The target is an inhibitor I9 domain-containing protein from the fungal family Russulaceae, and the sequence used may be a single domain of it. The site spans a set of strands and their neighbouring loops, and the binder is a helical minibinder of 93 residues.

Target sequence: MSATGSTIPLHHSYIVVFKKSASDEVINDQAEKVNLNGGTVERKFSSTLLRGFSAEIPNTYLMTLQQSLTQDDSQIDYIEPDSTVTTQMT

Starting binder: SPPSWPEKLIDVIEKLKKGMSAEEFDRELERLLKEAPVRTTKMKLLFLRFFNVIPKEVPLSDEEKKILDKYYREFMRRYPISEEDIEEELKNQ

A model of the two together, with the target as the first chain:
């Protein structure tokens, strides 16, 4: 299809999900680091289903986090884009 | 901002704990299945956990159990769980 060129707001939100071994302290510390590095933590989850938080994360800090995921001692399980950021253009 | 799909899973469980009509539960599960971003093993396994968590944490009526089973079967038909998916889940318990 043609490149639509829609102007979608560049509010890049992510879900940061932690390994089951991660303590609440580790999760809270990471959330604070996101805030300190120019991001904004939107919601913390402590559900049996999912432990972590959603946040707006600057690209430079996101790259740092993603690089740390390649290390065996990382407490982060995965990071997913939050695809519910506003997409209405019509 | 509006909740992401994983957050919606959490929200449905919380609504069920507070009381939700069977008709509303049916609609919520239909929507979750339709919107599911199951292009990755992680999202597929998250949805599997959702189906397993509900009967452990929420006392369901017989009607609600039938609804949950209906969508669990449809989920499994659409997104079969491989042996590799199961092994990944067991590693990250």
């Amino acid at each position: 299809m043609s490149a639509t060129g829609s102007t979608i707001p560049l509010h890049h939100s992510y879900i940061v999900v932690f390994k089951k071994s991660a303590s609440d302290e580790v999760i809270n510390d990471q959330a604070e680091k996101v805030n300190l590095n120019g991001g904004t933590v939107e919601r913390k989850f402590s559900s049996t289903l999912l432990r972590g938080f959603s946040a707006e994360i600057p690209n430079t800090y996101l790259m740092t986090l993603q690089q740390s995921l390649t290390q065996d001692d990382s407490q982060i399980d995965y990071i997913e884009p939050d695809s519910t950021v506003t997409t209405q253009m019509t | 901002s509006p909740p992401s799909w994983p957050e919606k899973l959490i929200d449905v469980i919380e609504k069920l704990k507070k009381g939700m009509s069977a008709e509303e539960f049916d609609r919520e599960l239909e929507r979750l299945l339709k919107e599911a971003p199951v292009r990755t093993t992680k999202m597929k396994l998250l949805f599997l956990r959702f189906f397993n968590v509900i009967p452990k944490e929420v006392p369901l009526s017989d009607e609600e159990k039938k609804i949950l089973d209906k969508y669990y079967r449809e989920f499994m038909r659409r997104y079969p769980i491989s042996e590799e998916d199961i092994e990944e889940e067991l590693k990250n318990q």

On the target, the strands contribute I15, E42, R43, F45, S54, Y78, E80, P81 and D82, and the loops K20, S47, T48, L49 and L50. All structures and outcomes described here are computed, and none is measured. Mutations are always in the binder, and residues not marked as the target's are the binder's. Each mutant is compared with the baseline, the best design up to that point.

The mutant P2->N, P3->L, Y72->S is predicted to destabilize the complex strongly. It has no reliable pose, so its contacts are unknown. Beforehand, P3 in helix 1 only grazes target R43, while P2 and the helix 4 residue Y72 have no lasting target contact. Losing a large aromatic side chain could weaken the binder's own fold, but the mutations cannot be separated here.

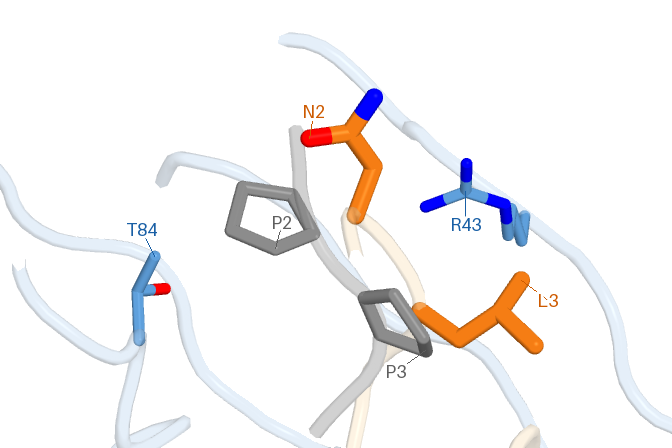
P3->L and P2->N with target R43 and T84, showing old side chains in gray, new ones in orange and target residues in blue. In every panel, a dashed line is a polar contact in that particular model; the text follows the consensus of the predictions, so the two can differ.

Together, S4->A and K42->H are predicted to destabilize the complex. A4 in helix 1 packs on target I15, which serine only brushed. In helix 3, H42 gives up the lysine's salt bridge to target D77, stays against target Y78 and hydrogen-bonds to target E80. Elsewhere, P6 gains contact with target L50, while I10 loses it and M43 leaves target E80. These exchanges offer no clear explanation.

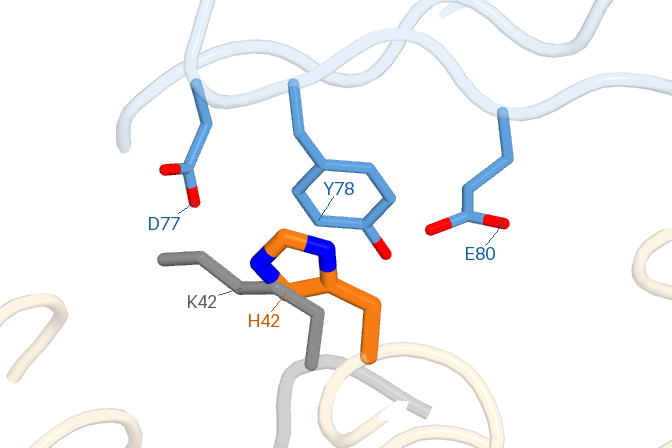
K42->H with target D77, Y78 and E80.

Strong destabilization is predicted for E7->Q, I10->D and Q93->N, and no dependable pose emerges. In the baseline, E7 forms a salt bridge with target R43, and I10 packs on target F45, S47 and L50. Neutralizing the first and putting a charge on the second's largely nonpolar surface could each be costly. Q93, at the chain's end, only skims target K20.

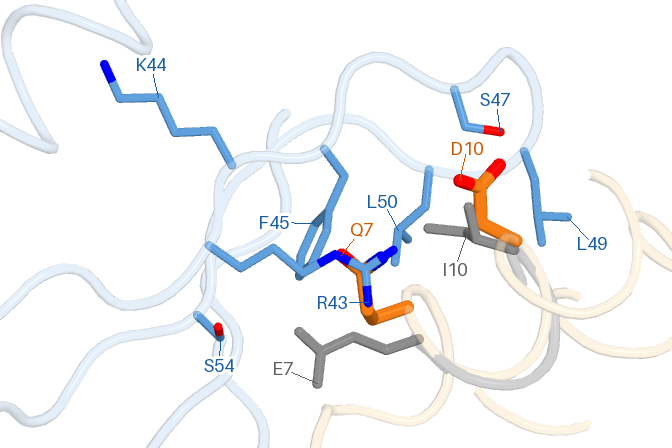
E7->Q and I10->D, laid onto the baseline pose, with target R43, F45, S47 and L50.

The combination P2->N, T40->S, D62->P is predicted to destabilize the complex. Interface changes are small: N2 brushes target D82 and S83, and loop residue 40 loses a marginal contact with target E80. Position 62 touches the target in neither form, but proline lacks a backbone amide hydrogen and may disturb helix 4.

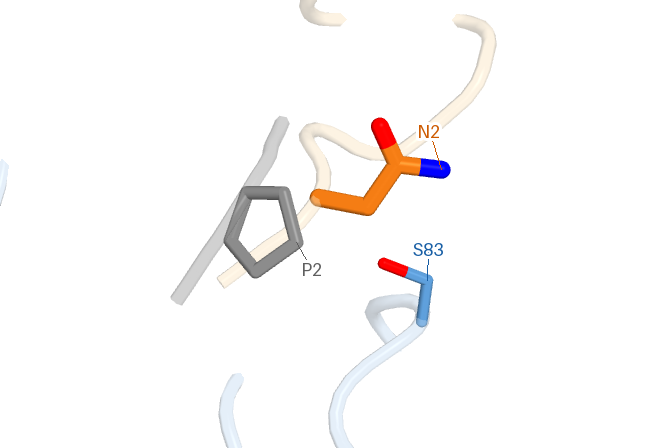
P2->N with target S83, the old binder laid onto the new pose.

With P2->N, P3->L and K42->N, the complex is predicted to be stabilized, and this mutant becomes the baseline. N42 trades the salt bridge to target D77 for a hydrogen bond to target E80, still packing on target Y78. N2 and L3 merely graze target T84. P6 gains packing on target F45 and L50, while D11 loses its salt bridge to target R43.

The first mutant shares the mutations at positions 2 and 3, so its result probably reflects Y72->S or the absence of K42->N. Since H42 makes much the same contacts as N42, the bond to target E80 does not by itself ensure a gain.

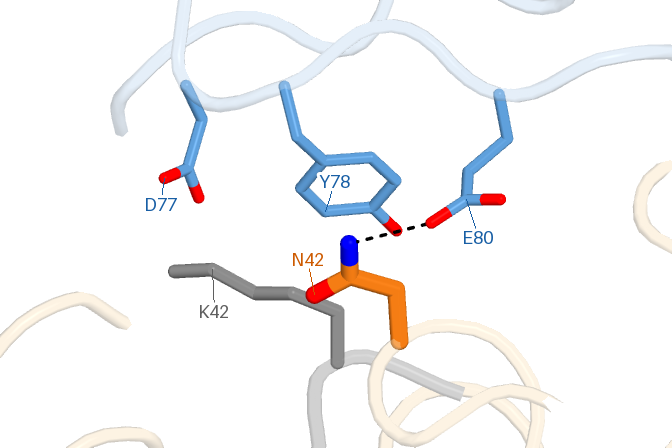
K42->N with target D77, Y78 and E80.

Adding S4->I and N42->M is predicted to destabilize the complex severely, leaving its pose uncertain. Methionine cannot replace the asparagine's hydrogen bond to target E80. S4 lies at the fringe of target F45, D82 and T84, where a bulkier, branched side chain may not fit.

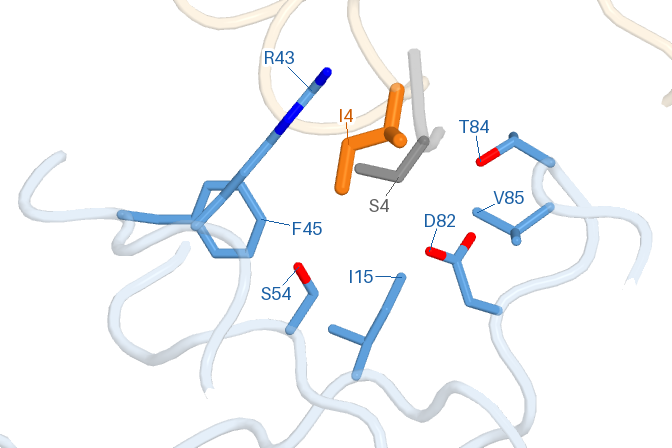
S4->I with target I15, F45, D82 and T84 among the surrounding residues.

A large destabilization is predicted for L9->M with V53->Q, which yields no trustworthy pose. Both positions face the same target loop: L9 in helix 1 packs on target L49, and V53 in helix 3 lightly touches target T48 and L49. Longer, more flexible side chains might fit there less well, though these modest contacts hardly account for so large an effect.

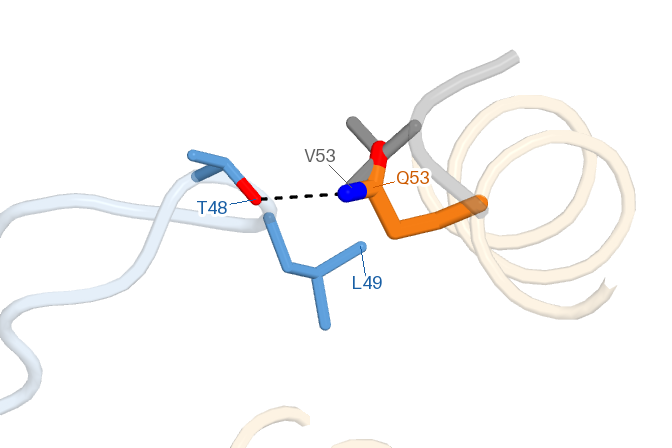
V53->Q with target T48 and L49.

The pair I13->L and R49->Q is predicted to destabilize the complex greatly, and the binder cannot be placed with confidence. In the baseline, I13 in helix 1 and R49 in helix 3 both pack on target L49, and the arginine also hydrogen-bonds to that residue's backbone. The shorter glutamine may be unable to reach it.

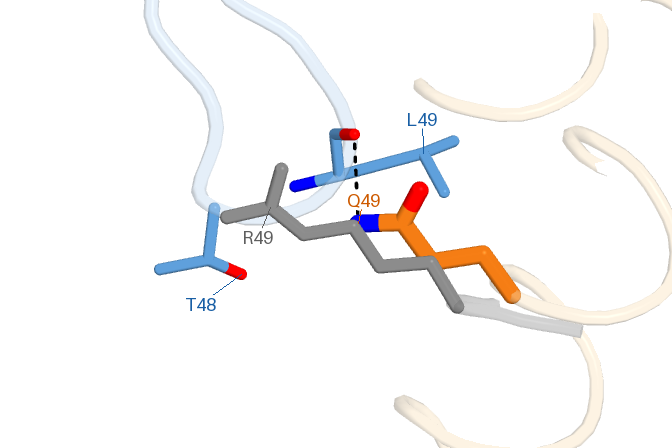
R49->Q with target T48 and L49.

Combining I13->L with P37->D is predicted to destabilize the complex. L13 slips off target L49 and only brushes target S47 and T48, while loop residue 37 loses a faint contact with target S83. P6, L9 and M43 also lose some packing. Isoleucine's shape may suit position 13 better, and the heavier loss in the preceding mutant suggests a cost of R49->Q too.

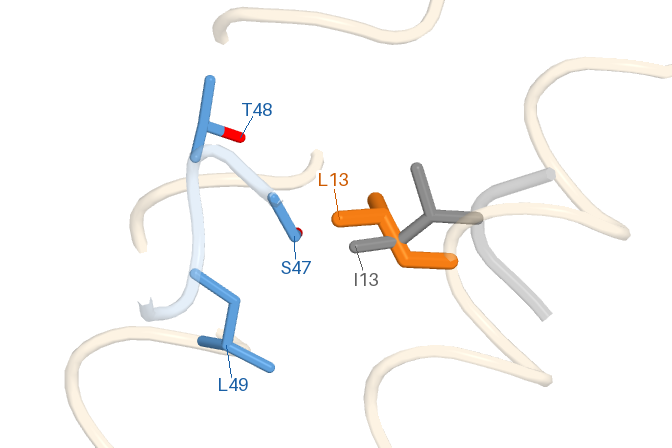
I13->L with target S47, T48 and L49.

The mutations L9->F, L46->Q and Q93->M are predicted to destabilize the complex strongly. F9 still packs on target L49, and M93 keeps a backbone hydrogen bond to target K20. In helix 3, L46 packs on target L49 and L50, whereas Q46 retains packing only on the latter and hydrogen-bonds to target Y78 and the backbone of target L49. M43 loses its packing on target Y78 and E80. The new polar bonds may be a poor exchange for leucine's nonpolar fit.

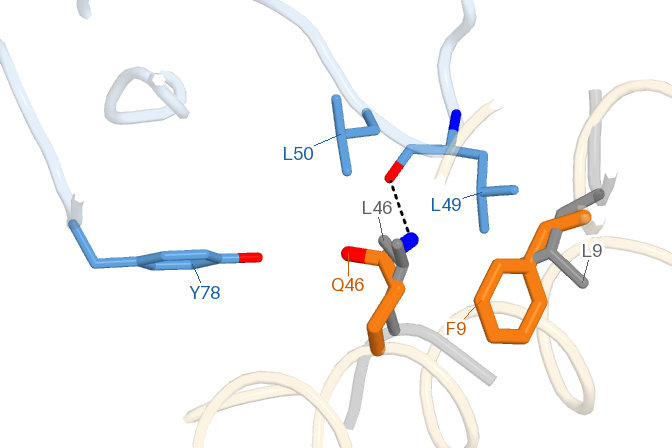
L46->Q and L9->F with target L49, L50 and Y78.

For L9->Q with T40->S, the prediction is a stabilized complex, and both mutations enter the baseline. Q9 packs on target L49 as leucine did, so this position can accept a polar side chain. S40 hydrogen-bonds to target E80, on which threonine only packed, while Q93 loses its backbone bond to target K20. The serine's bond may help, although T40->S made none in the earlier mutant containing D62->P.

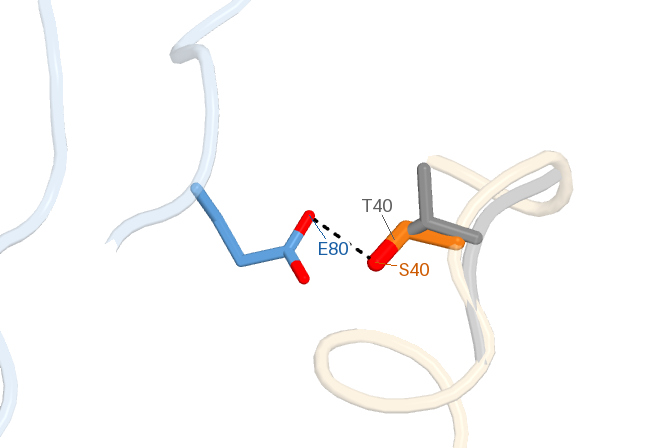
T40->S with target E80.

Introducing L3->S, E7->Y and F50->W is predicted to cause a large destabilization. Y7 rests on target R43 but loses the glutamate's salt bridge and its packing on target F45. Position 3 remains peripheral, W50 in helix 3 gains packing on target L49, and M43 leaves target Y78. The lost charge pair is a plausible cause, though it is not isolated.

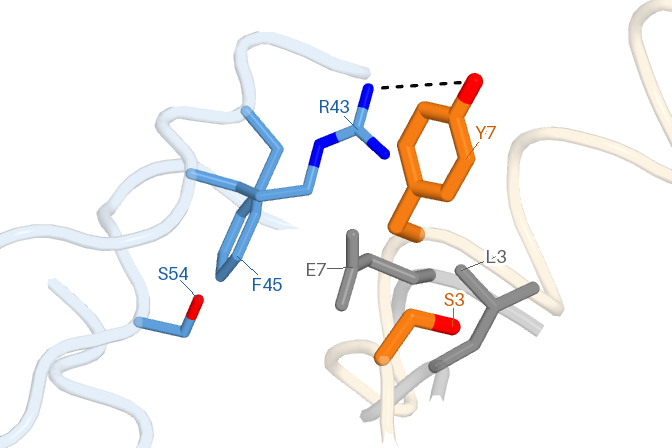
E7->Y and L3->S with target R43, F45 and S54.

The complex is predicted to be greatly destabilized by I10->G and E57->H, with no well-defined pose. Glycine removes the side chain that covers target F45, S47 and L49, and it tends to weaken helices. Histidine may also fail to reproduce the hydrogen bond from E57, in helix 3, to target T48.

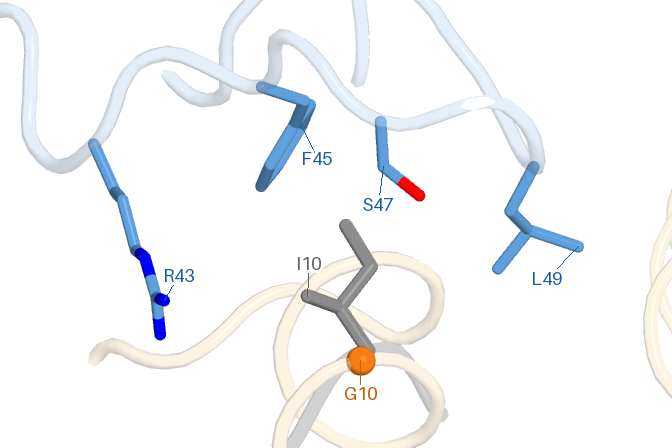
I10->G, laid onto the baseline pose, with target R43, F45, S47 and L49.

The mutant P6->V, K8->R, L48->F is predicted to stabilize the complex and is carried forward as the baseline. V6 only grazes target I15 and L50, where proline packed on both and on target F45. R8 in helix 1 and F48 in helix 3 make no lasting target contact. However, the pose shifts: L3 now packs on target F45, and N2 hydrogen-bonds to the backbone of target P81 and, through its own backbone, to target D82. The gain may come from this reseating of the N-terminus.

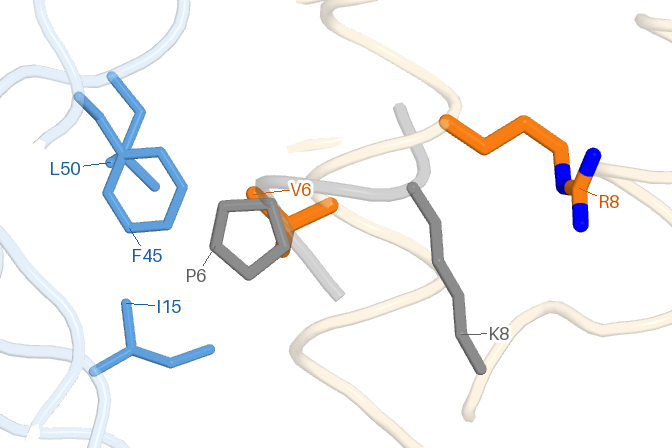
P6->V and K8->R with target I15, F45 and L50.

Destabilization is predicted for E7->R, I10->T and N92->D. R7 packs on target R43 and F45, but replaces a salt bridge with two neighbouring positive charges. The smaller, polar T10 loses isoleucine's packing on target F45 and S47. Position 92 in helix 5 stays at the edge of target K20. Repulsion and lost packing probably outweigh the contacts gained by S1, L3 and V6.

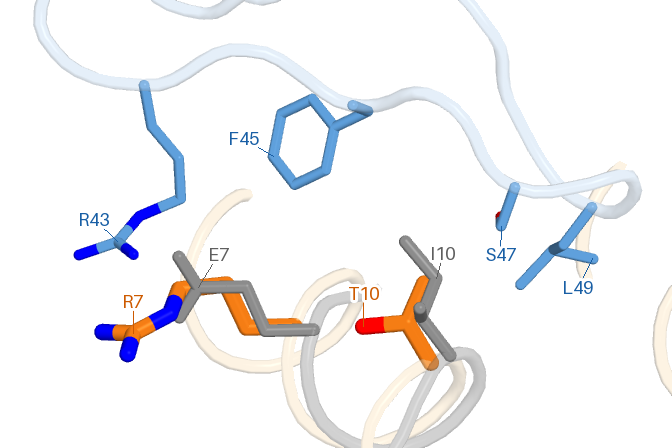
E7->R and I10->T with target R43, F45, S47 and L49.

The mutations K18->A and P55->A are predicted to leave the stability of the complex essentially unchanged, and the baseline stands. These positions, in helices 1 and 3, have no persistent target contact before or after, which fits the neutral result.

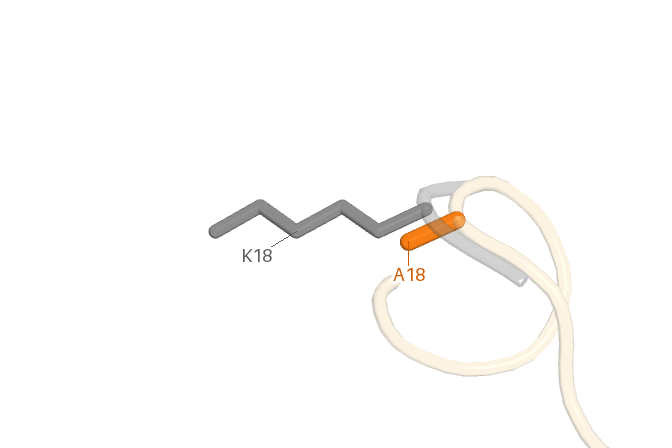
K18->A, with no target residue near enough to draw.

Taken together, E7->R, I13->V and E57->P are predicted to destabilize the complex severely. R7 again sets a positive charge beside target R43, the shorter V13 no longer reaches target L49, and P57 loses both the hydrogen bond and the packing with target T48. The pose shifts, consistent with the binder losing its hold on both strand and loop.

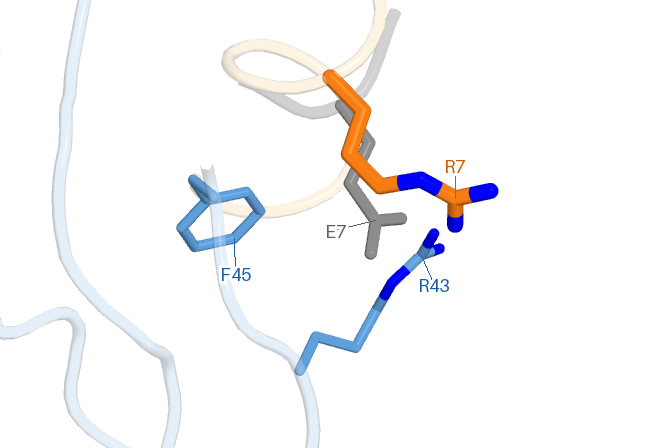
E7->R with target R43 and F45.

The set L3->F, I13->K, L46->A is predicted to destabilize the complex. In a shifted pose, F3 loses leucine's packing on target F45 and S54, and the hydrogen bonds from positions 2 and 3 to target P81 and D82 disappear. A46 is too short to pack on target L49 and L50. K13 stays on target L49 and adds hydrogen bonds to target S47 and T48, and V6 gains packing, but these apparently do not compensate.

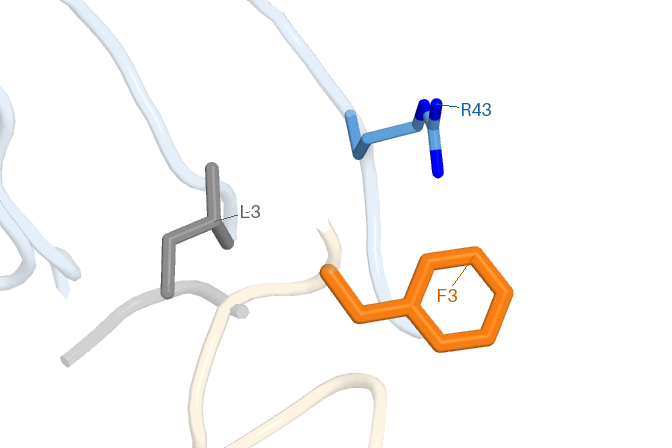
L3->F with target R43, the old binder laid onto the new pose.

No appreciable change in stability is predicted for K17->R and K65->R, and neither is retained. Both preserve the positive charge. R17 in helix 1 just reaches target T48, while position 65 in helix 4 remains out of contact.

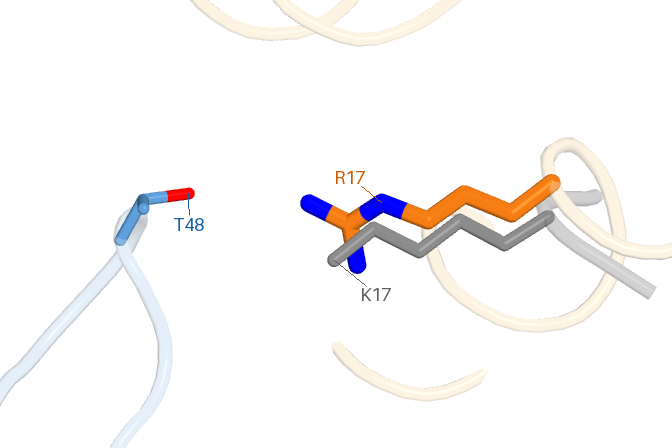
K17->R with target T48.

The best design overall is the baseline established by P6->V, K8->R and L48->F, which also carries P2->N, P3->L, K42->N, L9->Q and T40->S. It is predicted to form a much more stable complex than the starting binder, with a confidently modelled interface.

Final binder: SNLSWVERQIDVIEKLKKGMSAEEFDRELERLLKEAPVRSTNMKLLFFRFFNVIPKEVPLSDEEKKILDKYYREFMRRYPISEEDIEEELKNQ

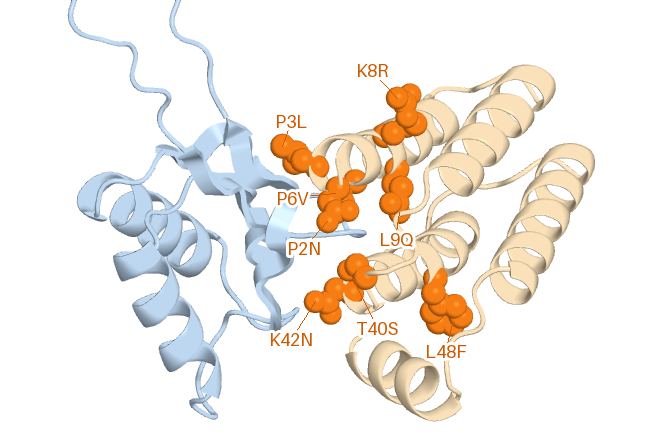
The whole final complex, with the target in pale blue, the binder in pale orange and side chains that differ from the start as orange spheres.

Because every mutant combines mutations, preferences at single positions remain inferences. The predictions favor a binder that covers the target's nonpolar patch with well-fitting aliphatic side chains: L3 and I10 on target F45, I13 on target L49, and L46 on target L49 and L50. Q9 and the long side chain of R49 also rest on target L49.

Around this patch, they favor matched polar partners: an acidic E7 opposite target R43, E57 bonded to target T48, and the small, neutral S40 and N42 bonded to target E80, with M43 packed alongside. At the N-terminus, N2 and the backbone of L3 hydrogen-bond to the target's P81 and D82 segment.

The predictions disfavor mutants that remove or reverse the charge at position 7, shrink positions 10 or 46 or make them polar, or replace I13, R49 or E57. Extra hydrogen bonds do not appear to make up for lost nonpolar packing. Positions 17, 18, 55 and 65 tolerate the substitutions tried, but other positions away from the interface may still matter through the binder's fold or pose.